Mutational analysis of a nanobody against UPF0235 protein G01um101477_6

The target is the bacterial UPF0235 protein G01um101477_6: MILKVKAHPKSKKRMLKKISDTAVEVWVHEEPIEGRANKAIIELLSEELEIPKSLISIKSGSASKQKSFEIQGKPKMPRDLFG

The starting nanobody, numbered sequentially along its chain, is: EVQLVESGGGLVQPGGSLRLSCAASGVTDSNGRMGWFRQAPGKGREFVATHFDFLRLERTNYADSVKGRFTISRDNAGNSVYLQMNSLRAEDTAVYYCLFRRLLYSVPEEKYNYWGQGTQVTVSS

Folding the sequences together gives this model.
Amino acid sequence: MILKVKAHPKSKKRMLKKISDTAVEVWVHEEPIEGRANKAIIELLSEELEIPKSLISIKSGSASKQKSFEIQGKPKMPRDLFG
Amino acid sequence: EVQLVESGGGLVQPGGSLRLSCAASGVTDSNGRMGWFRQAPGKGREFVATHFDFLRLERTNYADSVKGRFTISRDNAGNSVYLQMNSLRAEDTAVYYCLFRRLLYSVPEEKYNYWGQGTQVTVSS
């Protein structure tokens, strides 16, 4: 699927908020420098959606707050997400 | 405050069936994960099943020991989760706990994981 992401880099909070079935708003601590924020968004999405990072890739908007990510398949959920 | 109430436990013969229910109250974001863990006497808590449906990415996962016998389901509102347990065995005897896990928030004090008080399932002839 294609997920639209409104990104808030260099934030004091780390958060995921649903906008629609295909759009989210994301806050990460990392600065929007050298793909650091994009990597942090992938990590956050991987944790919250329970999808391996390797199945999440940026499709557009690498240098923009309005981004699109591709999410592949339905991989096995990591059991350690329940702490 | 999130509260979870399990029901449906009881005594059943091997090969029998039970349906567990868990109702969540105080939930402000129905997009969290729900699931079941169990604990047999003298053992740690063991994963049983989870249900997650966020952004139309429905995910169900099962412990290998219950695959094909147990089915997790969730109501349309996402506030209740169910565990249909078929072909029950003695080793399924445990207290079954409902879990609700919130989506990540920025408030550090906010509790992410909520557990019910548990419902006893006993499989004995």

All structures and binding effects described here are computed with a model, and none is measured.

In round 1, R33W/P108Q is predicted to be advantageous and becomes the incumbent. The starting nanobody has no reliable placement, whereas the mutant lays W33, in CDR1, against target P75, K76, M77, P78 and L81. Q108, in CDR3, only grazes target K12 and K13. An indole plausibly suits this largely nonpolar patch better than a charged arginine, although the two mutations are not separated.

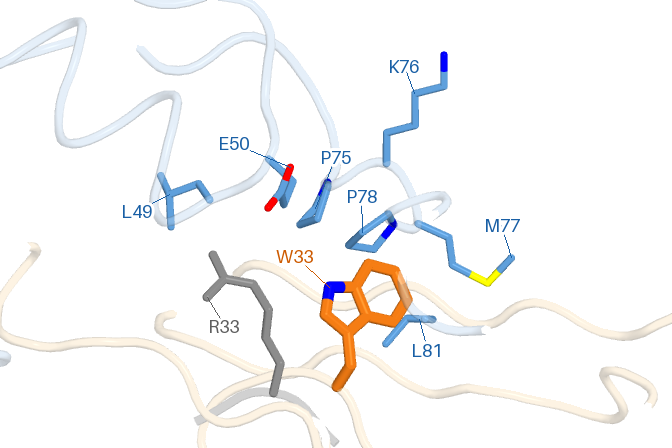
R33W is shown with target P75, K76, M77, P78 and L81, with the old side chain gray, the new one orange and target residues blue. These views use one predicted model apiece and draw its polar contacts as dashes; the text follows the consensus of the predictions, so the two can differ.

Round 2 introduces R56L/L57F/R59L/L103N, which improves predicted binding and is carried forward. In CDR2, L56 keeps the arginine's contacts with target D21 and T22, adding M1 and a main-chain hydrogen bond with D21. F57 retains target M1, L49 and P75, while L59 trades a hydrogen bond to the P75 backbone for contact with K74. In CDR3, N103 gains a hydrogen bond to target E48, and the unmutated Y105 picks up R14 and L44. Nonpolar packing and better polar pairing may both contribute.

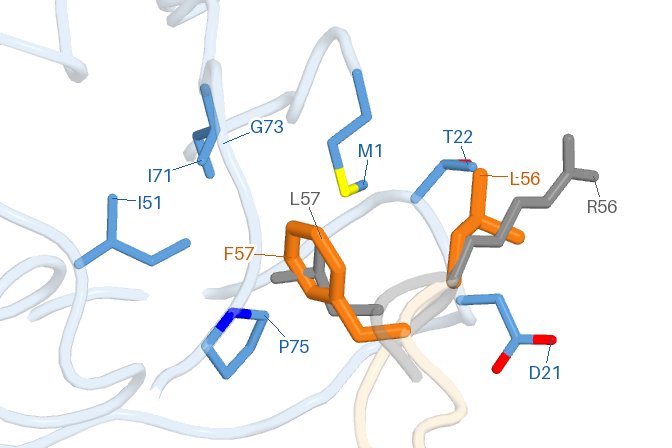
L57F and R56L are shown with target M1, D21, T22, I51 and P75.

With F54L/R101S in round 3, the nanobody is far less likely to bind, by the model, and the pair is discarded. In the incumbent, F54 of CDR2 rests against target L16, K18 and L49, and R101 of CDR3 lies along P78 and L81 while forming a salt bridge with D80. The mutant cannot be placed reliably. Loss of the ring, the charge or both could be responsible.

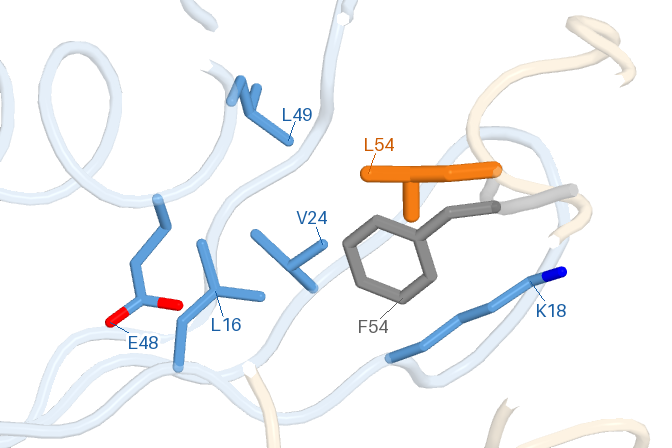
F54L is shown with target L16, K18 and L49.

Round 4 tests L56M/R101L; predicted binding is reduced, and the incumbent stands. M56 keeps the main-chain bond with target D21 but shifts its packing from D21 and T22 toward L3, still touching M1. L101 retains target P78 but loses L81 and the D80 salt bridge, suggesting that a nonpolar chain replaces only part of the arginine's function.

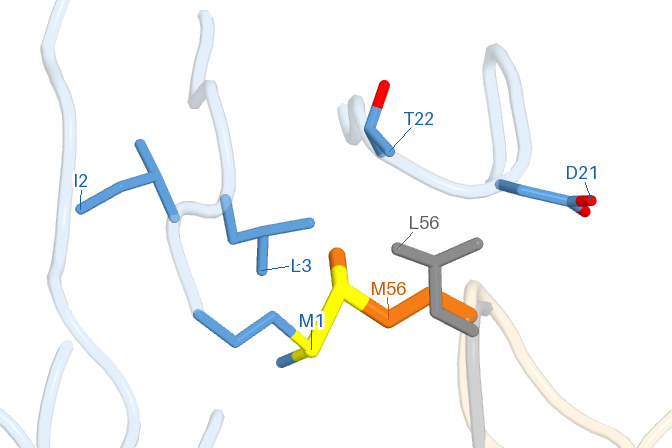
L56M is shown with target M1, L3, D21 and T22.

F54Q/Y105N, in round 5, is predicted to be damaging and is not retained. Of the phenylalanine's target partners, Q54 keeps only L49. The incumbent's Y105 contacts target R14, M15, L16, L44, E47 and E48, with hydrogen bonds to R14, E47, L16 and E48, whereas N105 merely brushes L16, K17 and E48. These amides probably cannot fill the space occupied by the rings.

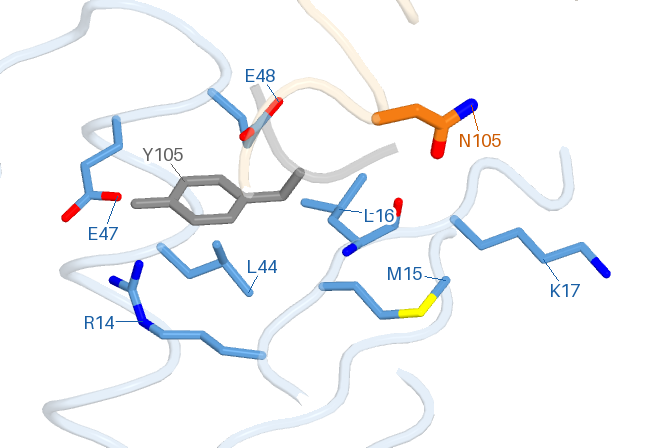
Y105N is shown with target R14, M15, L16, L44, E47 and E48.

In round 6, L59F/L104S lowers predicted binding and is set aside. F59 touches target P75 but no longer K74, so its added bulk brings no new partner. S104, in CDR3, preserves the backbone hydrogen bond to target E48 but loses the leucine's contact with E47. Nearby, hydrogen bonds from binder N103 to E48 and Y105 to R14 disappear, which may indicate a displaced loop.

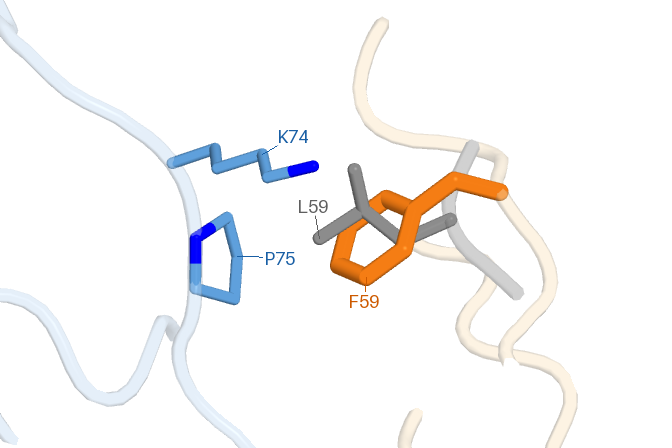
L59F is shown with target K74 and P75.

The round 7 mutant, L99M/L104I, is less likely to bind, by the model, and is dropped. M99, in CDR3, meets target L81 just as leucine does. I104 keeps its backbone bond to target E48 but leaves E47, and the adjacent Y105 loses its M15 contact and E47 hydrogen bond. Branching close to the backbone at position 104 might disturb this neighbor.

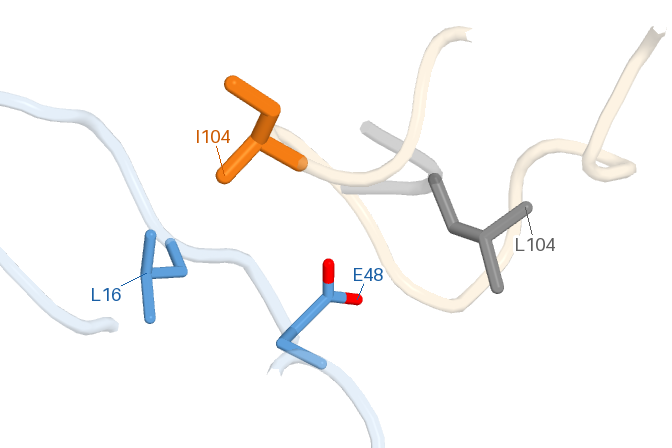
L104I is shown with target L16 and E48, with the old binder superposed on the new pose.

Round 8 combines W33F/L55F/L59A/N103T, which is predicted to be severely damaging and is rejected. No dependable complex is modelled. The mutations alter W33 at target K76 to P78, L55 at L3 and D21, L59 at K74 and P75, and N103 at E48. With so much of the interface changed, no single cause can be assigned.

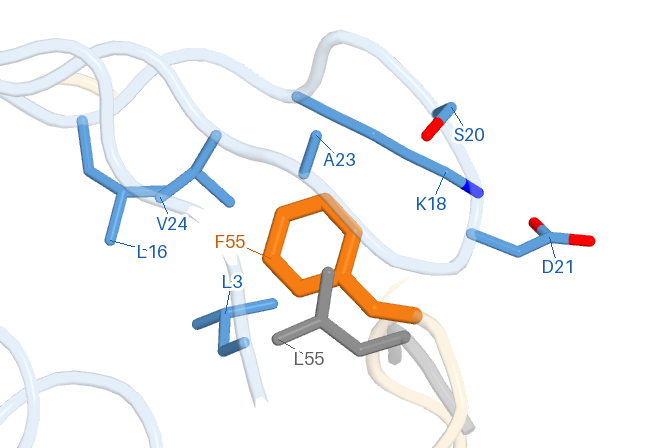
L55F is shown with target L3, K18, D21 and V24.

In round 9, L104R/N113L greatly improves predicted binding and becomes the incumbent. R104 keeps the backbone bond to target E48 without the leucine's E47 contact, and L113, like the asparagine, only skims D80 and L81. Elsewhere, binder N61 reaches target M77, R101 adds packing against D80, and S106 gains a hydrogen bond to E48 as N103 loses one. A positive charge may suit these acidic surroundings, but R104 forms no salt bridge, and the contacts do not explain so large a gain.

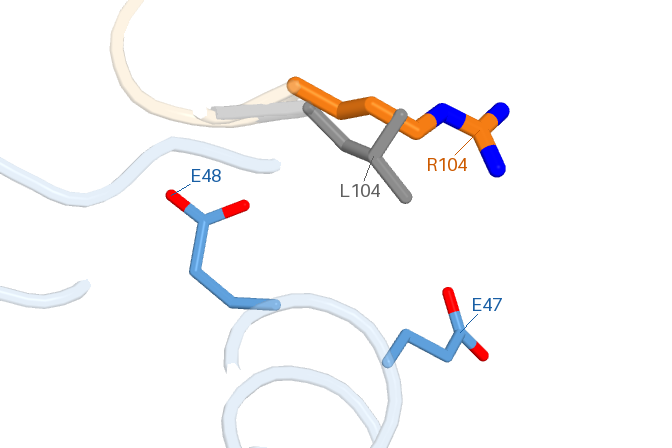
L104R is shown with target E47 and E48.

Predicted binding is sharply reduced by F57L/R104A/Y105L/Q108D in round 10, leaving the incumbent in place. L57 loses target I51, which F57 reaches in the incumbent, and neither A104 nor D108 holds a stable contact. L105 still touches target L44, E47 and E48 but lacks the tyrosine's hydrogen bonds and its reach to R14 and M15. The depleted CDR3 interface is a likely contributor.

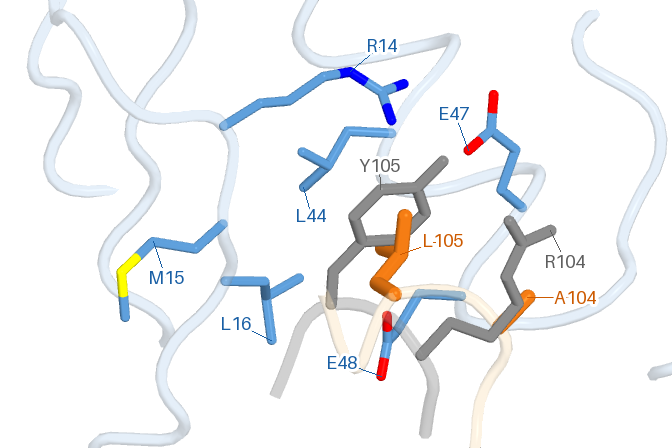
Y105L and R104A are shown with target R14, M15, L16, L44, E47 and E48.

Round 11 restores two starting residues with W33R/N103L, is predicted to be strongly damaging, and is not kept. R33 forms a salt bridge with target E50, bonds to the K76 backbone and touches L81 and F82, but gives up the tryptophan's packing along P75 to P78. L103 contacts target E48 as N103 does. The new polar interactions apparently fail to compensate for the lost aromatic surface.

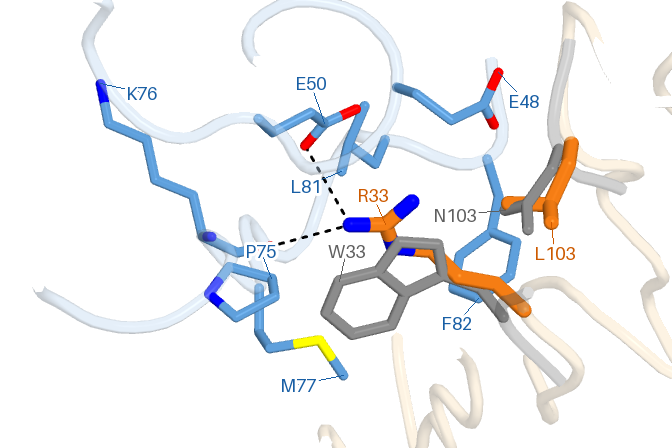
W33R and N103L are shown with target E48, E50, P75, K76, M77, L81 and F82.

In round 12, F57I/R101F reduces predicted binding and is discarded. I57 retains target M1 and P75 but loses L49 and I51. F101 covers target P78, D80 and L81 as the arginine does, without the salt bridge. Binder R104 now pairs with target E50 and D80, yet this evidently does not offset the losses.

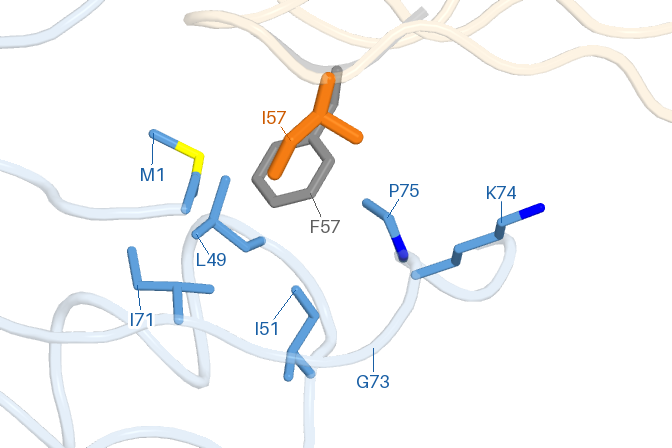
F57I is shown with target M1, L49, I51 and P75.

N31Q/L56I, in round 13, is predicted to be tolerated but offers no clear gain, so the incumbent remains. Position 31, in CDR1, stays at the fringe of target K18. I56 loses target T22 but keeps M1 and D21, including the main-chain bond, suggesting that either leucine or isoleucine can serve here.

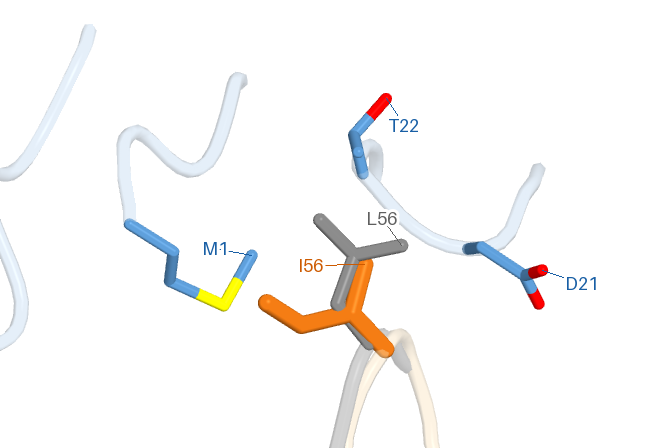
L56I is shown with target M1, D21 and T22.

The round 14 mutant, T50R/F54Q, is much less likely to bind, by the model, and is rejected. Binder R50, in CDR2, exchanges the threonine's contact with target M77 for P78, a salt bridge with E50 and a hydrogen bond to the K76 backbone. W33 loses target K76 and M77, possibly displaced by the longer side chain. Q54 also abandons target L16, K18 and L49, only grazing E48.

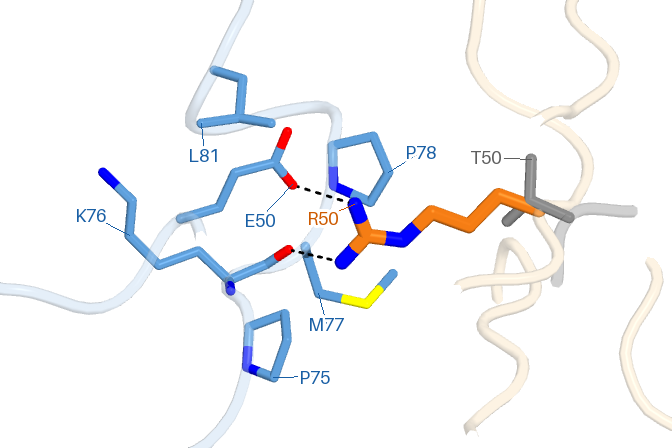
T50R is shown with target E50, K76, M77 and P78.

In round 15, L59I/Y105R is predicted to be highly damaging and is not adopted. I59 preserves the contacts with target K74 and P75. R105 keeps only its packing against target E47 and brings a positive charge close to R14, while binder R104 loses its backbone bond to E48. Position 105 is the likelier cause, through lost contacts and charge repulsion.

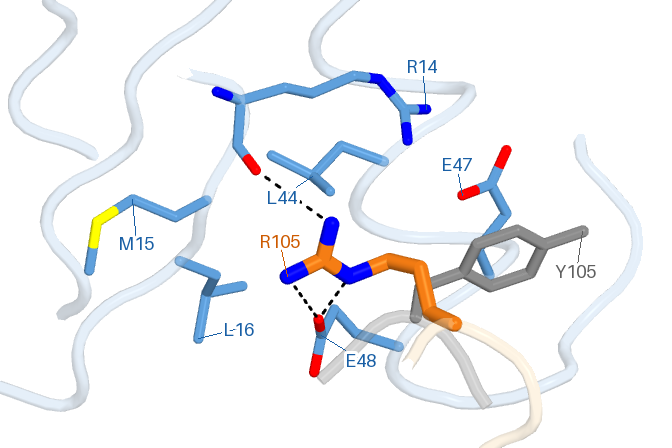
Y105R is shown with target R14, L44, E47 and E48, with the old binder superposed on the new pose.

Round 16 tests S30G/V107L, which improves predicted binding and becomes the incumbent. Neither position 30 in CDR1 nor 107 in CDR3 has a persistent target contact before or after mutation. Binder Q108 settles against target K13, and S106 loses its hydrogen bond to E48. The contacts offer no clear explanation, although loop shape may be involved.

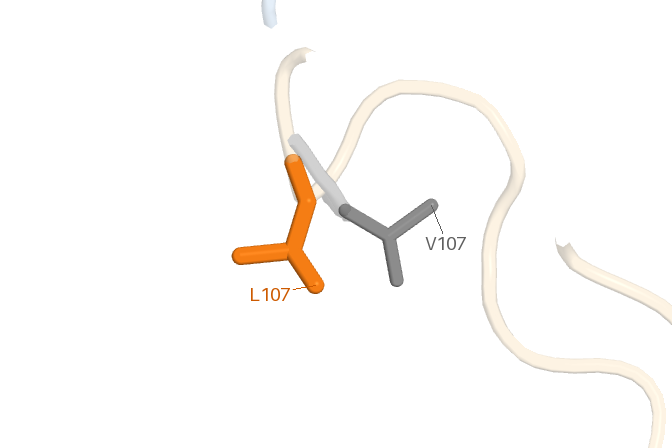
V107L is shown with no target residue close enough to be drawn.

The best design carries S30G/R33W/R56L/L57F/R59L/L103N/L104R/V107L/P108Q/N113L. It has a confidently modelled interface and is predicted to bind far better than the starting nanobody.

Its sequence is: EVQLVESGGGLVQPGGSLRLSCAASGVTDGNGWMGWFRQAPGKGREFVATHFDFLLFELTNYADSVKGRFTISRDNAGNSVYLQMNSLRAEDTAVYYCLFRRNRYSLQEEKYLYWGQGTQVTVSS

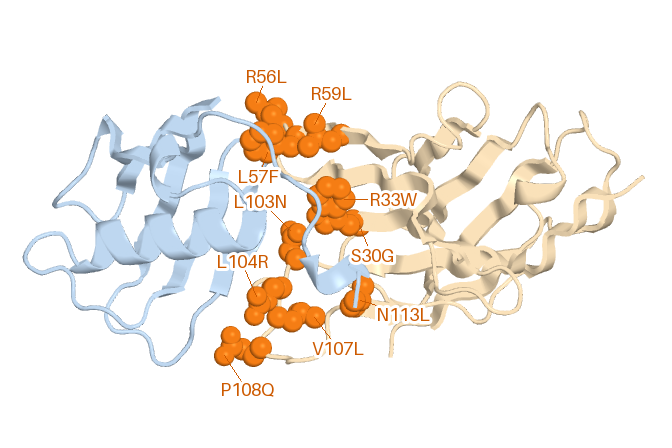
The final complex is shown with the target pale blue, the binder pale orange and side chains that differ from the start as orange spheres.

The predictions favor broad nonpolar coverage of this target, supported by a few specific polar interactions; because mutations are always combined, individual preferences remain inferences. Target M77, P78, L81 and F82 are covered by binder W33, T50, L99 and the framework residues F37 and F47. In CDR2, the model favors aromatic rings at 54, against target L16, K18 and L49, and at 57, against M1, L49, I51 and P75. Aliphatic residues at 55, 56 and 59 complete that surface, with leucine or isoleucine at 56 holding the main-chain bond to target D21. In CDR3, it favors arginine at 101 to pair with target D80, and tyrosine at 105 to pack and hydrogen-bond between R14 and the helix bearing L44, E47 and E48. Asparagine at 103 and arginine at 104, both beside target E48, also belong to the favored combination.

The predictions disfavor replacing the rings at 33, 54, 57 and 105 with smaller or polar side chains, removing the charge at 101, and placing a positive residue at 105 beside target R14. Arginine at binder 33 or 50 forms a salt bridge with target E50, but in each case nonpolar packing is lost and predicted binding falls steeply.